How does a nanobody grip a mostly helical surface that mixes charged and polar side chains with small nonpolar ones? Covering valine, alanine and proline shelters them from water, but any polar group buried alongside them needs a new partner. That is the problem posed by this site on a stress-response A/B barrel domain-containing protein from unclassified Acidobacteriota.

Target sequence: MRSLLRNICVVAVSGVVFTSGWLVGQQRAATQRTVVHAVAWTAKNDATPEGLEDFRRATETLVDTMPGLRRAWVGKLRQPLVVGDLRRDYGLILEFENLPTREAYSSHPNRVPWAAVWEKVRIPGSTNFDVLGE

Starting nanobody: QVQLQESGGGLVQPGGSLRLSCAASGFTFDDDFMYWVRQAPEKGLEWVSTIMPDGSPKYYKESVKGRFTVSRDNAKNTLYLQMNSLKPEDAAQYYCATAIISSSGKYGYYRGQGTQVTVSS

The two are predicted to dock like this:
């Protein structure tokens, strides 16, 4: 079981438990945030069910090798995301333990085999954003 | 049939060294990324190291940089992890792993059964 780390930090003179609780709350808020990278993407017209399943499997196993990645999954959007002429019908969700690991992911070599599977089923481009977790 | 077999684990004192091996078969070893991952009791899998198909570049989890060295011998289809200056927090089941895209384009992720590394005084 991997637990979320909540660091404790110190200082005040009102009683150890009370003072420690206050500092722990502040420290945890600063150090416990996860980052969710949300990606809306578009499947190729000729993407096969097998190819999409390969990508789902590759995404599930990315957690094993991508530093800081806690959860990952792929799914069809309940409703397509439409931005101008762009239509995105699939989602990819990657939850990272912190912002540095999210940023390192973008160029991390461990993504290469996974990204190759994605390219077989997607058209180029995505609509994405990061959500800072609490 | 893709097969990965780790060996070389054991009991070592803090500060000691071990060399892990991973014998690979059933795929074109020199075409693929190889990984070391580990799992301590009651914890999830943790990435340790990555080595590119031709042996460079090599990548490491920050806490093991300078102490661990990954290498591969593509002629023997074998992956290695040299672990020096071992610490109690390095104790874990160590696995080699690979992600393969077959000639037909099908994705596969494979991990061996692992070898135990125990660090105790």
């Amino acid at each position: 079981m991997r637990s979320l780390l909540r660091n404790i930090c110190v200082v005040a003179v009102s009683g150890v438990v009370f003072t420690s609780g206050w500092l722990v709350g502040q420290q945890r808020a600063a150090t416990q945030r996860t980052v969710v990278h949300a990606v809306a993407w578009t499947a190729k017209n000729d993407a096969t069910p097998e190819g999409l399943e390969d990508f789902r499997r590759a995404t599930e196993t990315l957690v094993d090798t991508m530093p800081g990645l806690r959860r990952a999954w792929v799914g069809k959007l309940r409703q397509p995301l439409v931005v101008g002429d762009l239509r995105r019908d699939y989602g990819l969700i990657l939850e990272f333990e912190n912002l540095p690991t999210r940023e390192a992911y973008s160029s991390h070599p461990n993504r290469v085999p996974w990204a190759a599977v994605w390219e077989k089923v997607r058209i180029p481009g995505s609509t994405n954003f990061d959500v800072l977790g609490e | 049939q893709v097969q990965l077999q780790e060996s070389g684990g054991g009991l070592v004192q803090p500060g000691g060294s071990l060399r892990l091996s991973c014998a690979a078969s059933g795929f074109t070893f020199d075409d693929d990324f190889m990984y070391w991952v580990r799992q301590a009791p009651e914890k999830g899998l943790e990435w340790v190291s990555t080595i590119m198909p031709d042996g460079s570049p090599k990548y490491y989890k920050e806490s093991v940089k300078g102490r661990f060295t990954v290498s591969r011998d593509n002629a023997k289809n074998t992956l290695y992890l040299q672990m020096n200056s071992l610490k109690p927090e390095d104790a874990a089941q160590y696995y080699c792993a690979t992600a393969i895209i077959s000639s037909s384009g099908k994705y596969g992720y494979y991990r061996g059964q692992g070898t135990q590394v125990t660090v105790s005084s």

All structures and outcomes here are computed predictions, and real binding may differ. Residues are numbered sequentially along each chain, not by an antibody scheme.

The starting nanobody meets the target with its three binding loops (CDR1, CDR2 and CDR3) and part of its framework. In the framework, W47 rests on target T65, P67 and H108, while L45 and R111 contact target D64. Every mutation is in the binder, and each round is compared with the current lead, initially the starting design.

## Round 1: F33->T

What does F33->T do in CDR1? It gives a far poorer predicted binder. The phenyl ring lies against target V112 and P113, and with threonine the nanobody has no reliable placement. The smaller, more polar side chain probably cannot cover this nonpolar patch.

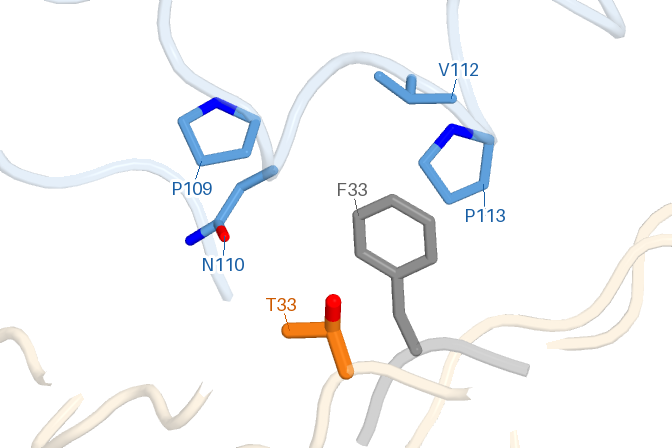
F33->T, with the old side chain gray, the new one orange, and target P109, N110, V112 and P113 blue. In every panel, a dashed line is a polar contact in that particular model; the description keeps to bonds found in a majority of the models.

## Round 2: Y107->R

How does Y107->R fare in CDR3? The variant is a far poorer predicted binder. Y107 packs against target D54, A58 and V117, hydrogen-bonds to target T61, and bonds to D54 through its backbone. Arginine leaves the binding position uncertain. Although its charge might suit aspartate, it seems unable to replace the ring's fit.

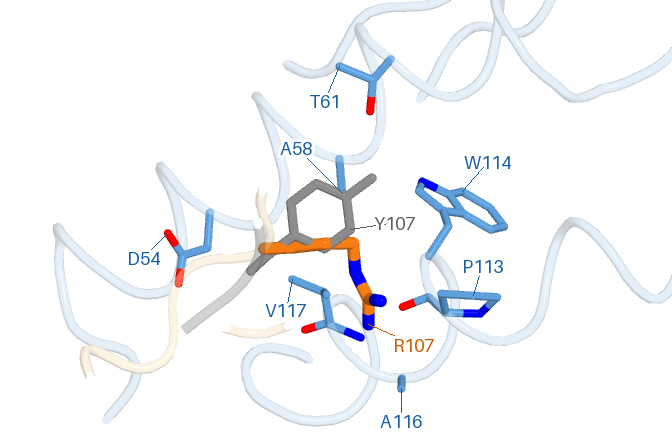
Y107->R laid onto the earlier pose, with target D54, A58, T61 and V117.

## Round 3: Y107->N

What about a small, neutral side chain there, Y107->N? This too is a far poorer predicted binder, with no dependable complex. Asparagine can form hydrogen bonds, but is probably too short to reach target T61 while covering A58 and V117.

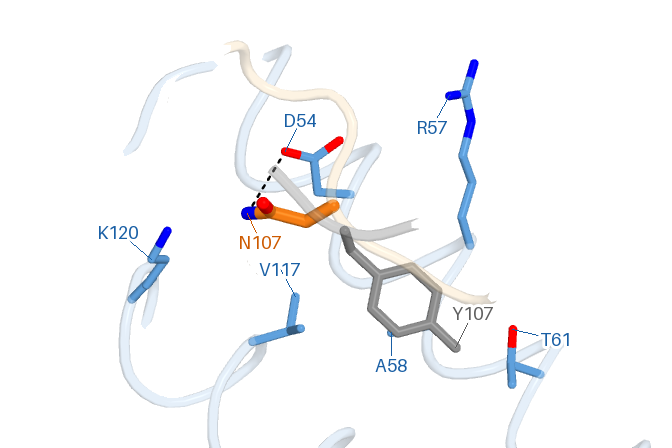
Y107->N beside target D54, A58, T61 and V117.

## Round 4: P57->G

What follows from P57->G in CDR2? The result is a better predicted binder and becomes the current lead. Neither residue keeps a contact with the target, so contacts do not explain the gain. Glycine may let the loop adopt a shape that proline's ring restricts.

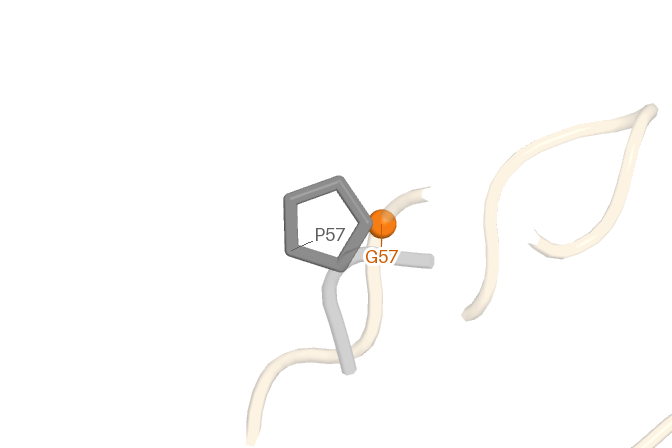
P57->G, with no target residue near enough to draw.

## Round 5: Positions 35, 101 and 105

How do Y35->W in CDR1 and I101->E and G105->H in CDR3 work together? They make a far poorer predicted binder. In the current lead, Y35 lies on target T65 and N110, I101 touches target V117, and the G105 backbone hydrogen-bonds to target K120. The variant cannot be placed with confidence. Added bulk or a charge beside valine could be responsible, but no mutation is isolated.

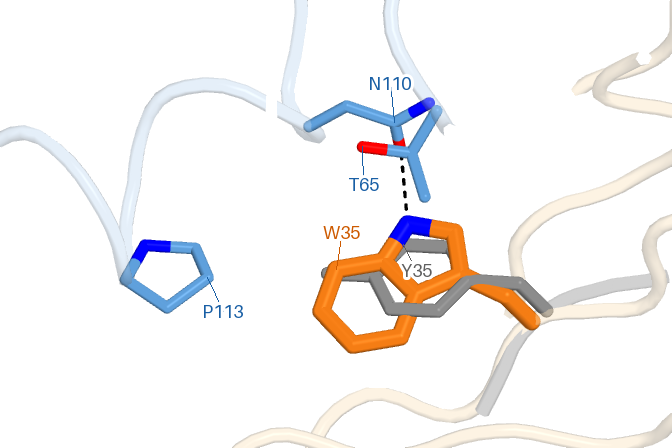
Y35->W beside target T65, N110 and P113.

## Round 6: Positions 50, 105 and 107

What happens with T50->S in CDR2, together with G105->K and Y107->V? The design is a far poorer predicted binder. S50 keeps threonine's hydrogen bond to target N110, while K105 finds no lasting partner. V107 still touches target D54, but loses tyrosine's hydrogen bonds and its packing against target R57, A58 and V117.

Elsewhere, binder I101 gains contact with target P113, but target D64 loses its hydrogen bond to binder Y109 and its salt bridge to binder R111. Removing the ring is a plausible cause, though all three mutations may contribute.

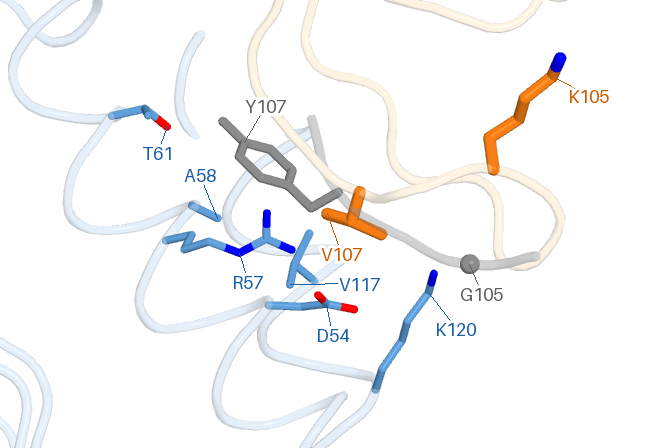
Y107->V and G105->K near target D54, R57, A58, T61, V117 and K120.

## Round 7: Positions 33, 59 and 109

What is the effect of F33->Y, with Y59->F in CDR2 and Y109->I in CDR3? A far poorer predicted binder results, and its orientation is unresolved. The mutations add a hydroxyl to the ring on target V112 and P113, take one from the ring on target P109, and remove the tyrosine that meets target T61 and hydrogen-bonds to D64. Their effects cannot be separated.

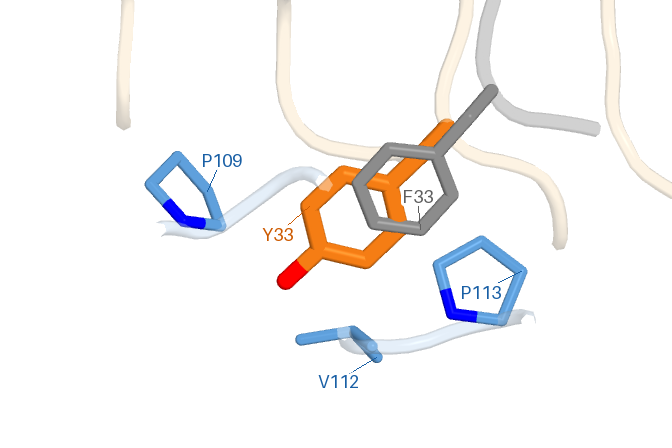
F33->Y beside target P109, V112 and P113.

## Round 8: Y35->S

How does Y35->S, which keeps a hydroxyl, compare? It is a far poorer predicted binder. Tyrosine covers target T65 and N110, whereas the serine variant has no well-defined position on the target. Even these polar partners appear to need the reach and surface of the ring.

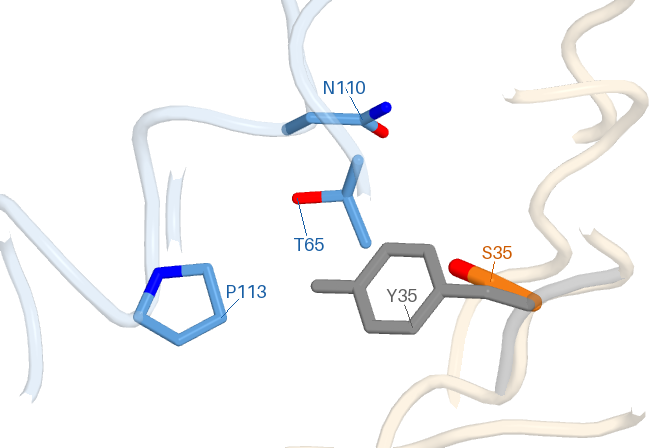
Y35->S laid onto the earlier pose, with target T65, N110 and P113.

## Round 9: Positions 35, 99 and 109

What comes of Y35->V with the CDR3 mutations A99->L and Y109->W? Together they yield a far poorer predicted binder, without a trustworthy arrangement. A99 only grazes target P113, but that need not mean there is room for leucine. Losing the Y35 ring, or enlarging the ring beside target T61 and D64, could equally explain the result.

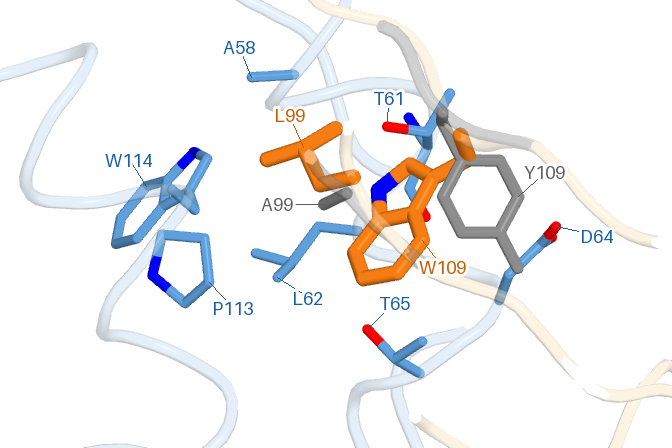
Y109->W and A99->L laid onto the earlier pose, with target T61, D64, T65 and P113.

## Round 10: K106->R

Does exchanging one positive side chain for another, K106->R in CDR3, matter? It produces a better predicted binder, and joins G57 in the current lead. K106, paired with target E50 at the start, only brushes target D54 going into this round. Arginine packs against both and forms a salt bridge with D54. Its broad, flat charged group probably fits this acidic pair more closely.

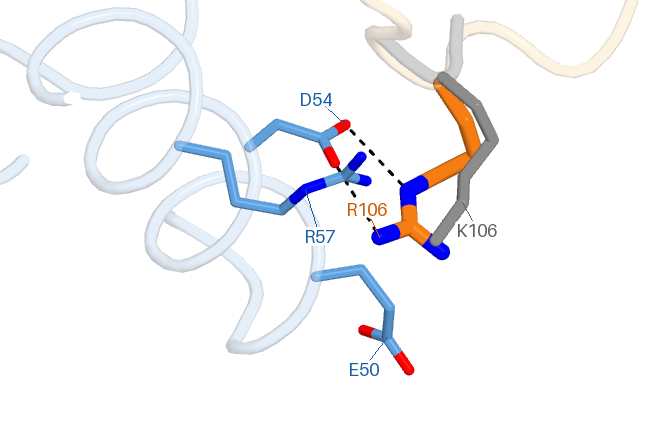
K106->R beside target E50, D54 and R57.

## Round 11: Y109->K

How does a further positive charge, Y109->K, fare? This design is a far poorer predicted binder. Lysine keeps contact with target T61 and forms a salt bridge with target E60, but gives up tyrosine's packing and hydrogen bond with target D64. Binder Y35, I101 and R111 also lose their contacts with target N110, V117 and D64, respectively. The new charge pair apparently cannot offset this wider loosening.

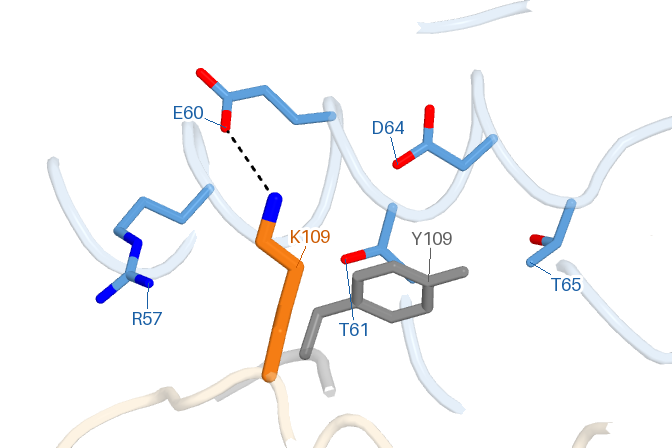
Y109->K beside target E60, T61 and D64.

## Round 12: Positions 35, 101 and 106

What do Y35->Q, I101->Y and R106->S do in combination? They give a far poorer predicted binder, whose contacts are too uncertain to read. The set removes the ring on target T65 and N110, enlarges the side chain at target V117, and deletes the charge paired with target D54. Any of these could contribute.

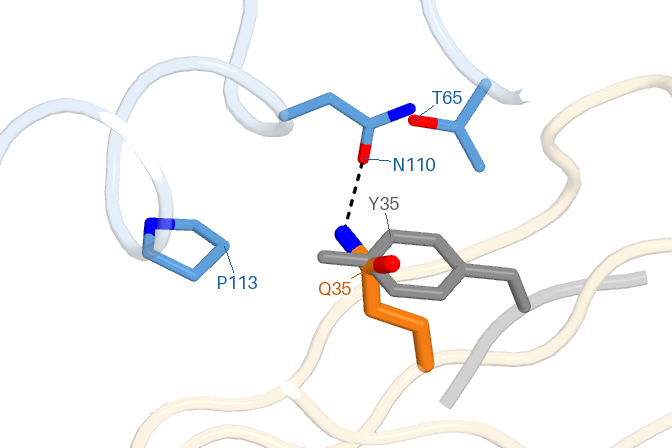
Y35->Q beside target T65, N110 and P113.

## Round 13: F33->R

What does a long, charged side chain do in F33->R? The variant is a far poorer predicted binder and finds no convincing seat. Target V112 and P113, which phenylalanine covers, offer no countercharge. Taken with the threonine variant, this suggests a need for nonpolar surface as well as size.

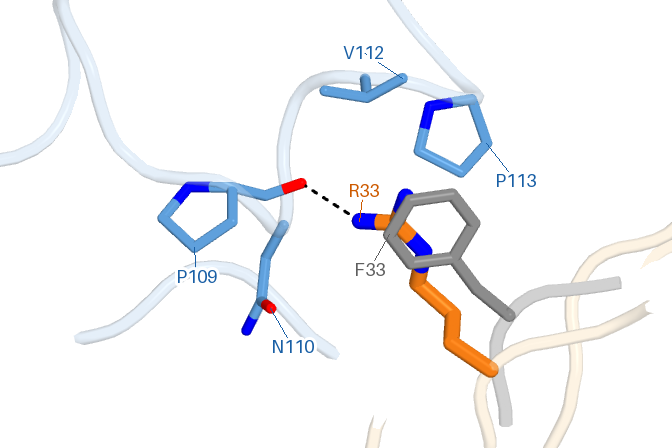
F33->R beside target P109, N110, V112 and P113.

## Round 14: Positions 50, 105 and 109

How does the set T50->H, G105->E and Y109->N compare? It makes a far poorer predicted binder, with no reliable geometry. Histidine may crowd the spot where T50 bonds to target N110, and glutamate brings negative charge to where G105 skims target D54 and K120. Asparagine removes the ring against target T61 and D64. The cause remains open.

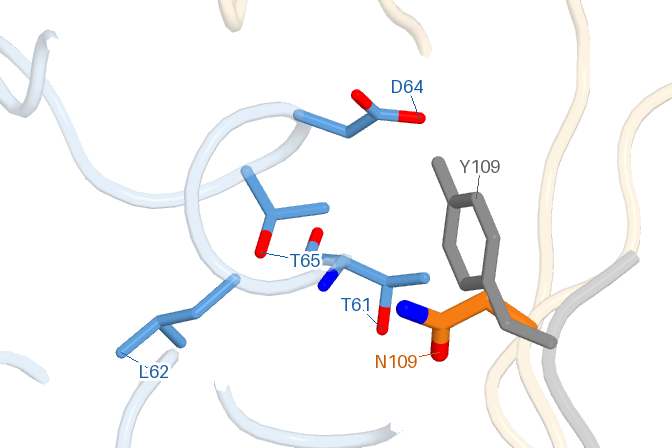
Y109->N laid onto the earlier pose, with target T61, L62, D64 and T65.

## Round 15: I101->F

What changes with I101->F alone? The design is a poorer predicted binder, though the drop is smaller than the earlier ones. Phenylalanine keeps isoleucine's contact with target V117 and adds target K120, but binder R111 loses its salt bridge to target D64. The larger ring may shift how the nanobody sits.

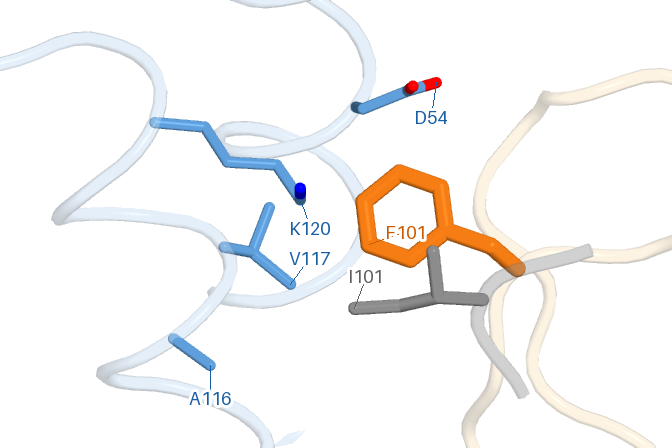
I101->F beside target D54, A116, V117 and K120.

## Round 16: Positions 101, 106 and 107

How does CDR3 respond to I101->W, R106->N and Y107->I? The outcome is a far poorer predicted binder that cannot be positioned reliably. Bulk is added at target V117, while the charge paired with target D54 and the tyrosine bonded to target T61 are removed. Earlier single mutations make each change suspect, without showing which dominates.

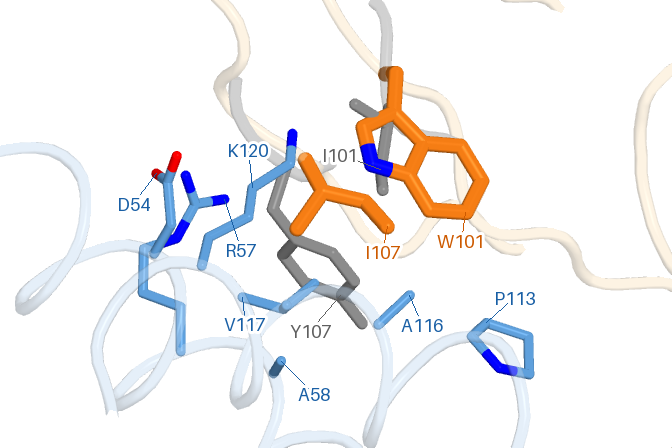
Y107->I and I101->W laid onto the earlier pose, with target D54, R57, A58, V117 and K120.

## Round 17: Positions 32, 58 and 99

What results from D32->N in CDR1, K58->T in CDR2 and A99->P in CDR3? The combination is a better predicted binder, and all three pass into the current lead. Binder positions 32 and 58 have no persistent target contact before or after. P99 rests against target P113, which alanine hardly reaches.

Meanwhile, binder Y109 and R111 lose their interactions with target D64. Closer nonpolar packing or a stiffer loop may outweigh that loss, but the gain cannot be assigned to proline alone.

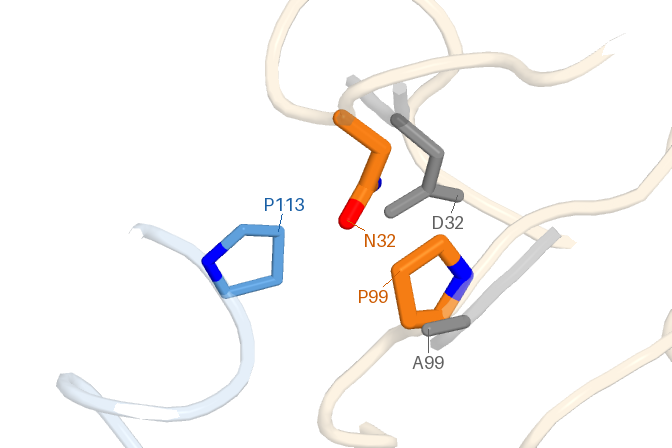
A99->P and D32->N, with target P113.

## Round 18: Y107->R in a new background

How does Y107->R behave in the current lead? Once more it gives a far poorer predicted binder, with uncertain placement. Tyrosine here lies against target D54, R57, A58 and V117 and hydrogen-bonds to target T61. Arginine probably loses that fit, and may also be repelled by target R57.

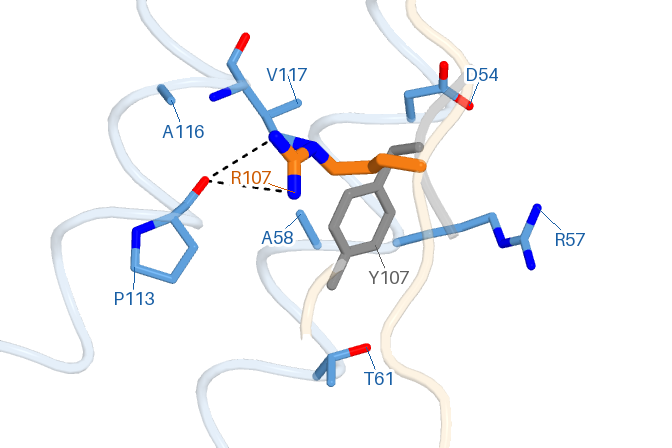
Y107->R beside target D54, R57, A58, T61 and V117.

## What this target wants

The best design overall is that of round 17, carrying D32->N, P57->G, K58->T, A99->P and K106->R. It is a far better predicted binder than the start, and its interface is modelled with confidence.

Final nanobody: QVQLQESGGGLVQPGGSLRLSCAASGFTFDDNFMYWVRQAPEKGLEWVSTIMPDGSGTYYKESVKGRFTVSRDNAKNTLYLQMNSLKPEDAAQYYCATPIISSSGRYGYYRGQGTQVTVSS

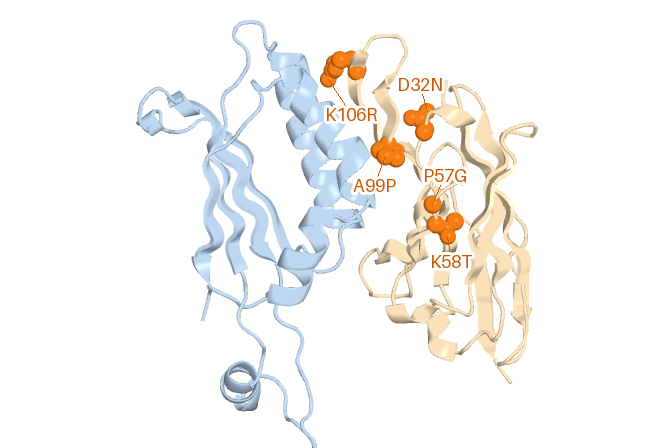
The whole final complex, with the target pale blue, the binder pale orange, and side chains that differ from the start as orange spheres.

The predictions favor an interface built on the binder's aromatic rings. F33 covers target V112 and P113, Y35 covers target T65 and N110, and Y107 combines broad packing with hydrogen bonds to target D54 and T61. Y109 on target T61 is preferred to lysine, although the best design does without its bond to target D64. Binder W47, Y59 and the T50 hydrogen bond to target N110 also persist, but none is tested alone.

Around these rings, the predictions favor arginine at binder position 106 against target E50 and D54, despite the like charge of nearby target R57. At 101 they prefer isoleucine, which ends up against target K120, to phenylalanine. Glycine is favored at binder position 57, and proline at 99 in company with N32 and T58.

The changes they argue against are shrinking the rings at binder positions 33, 35 and 107, replacing those at 33, 107 and 109 with positive charges, and adding bulk at 101.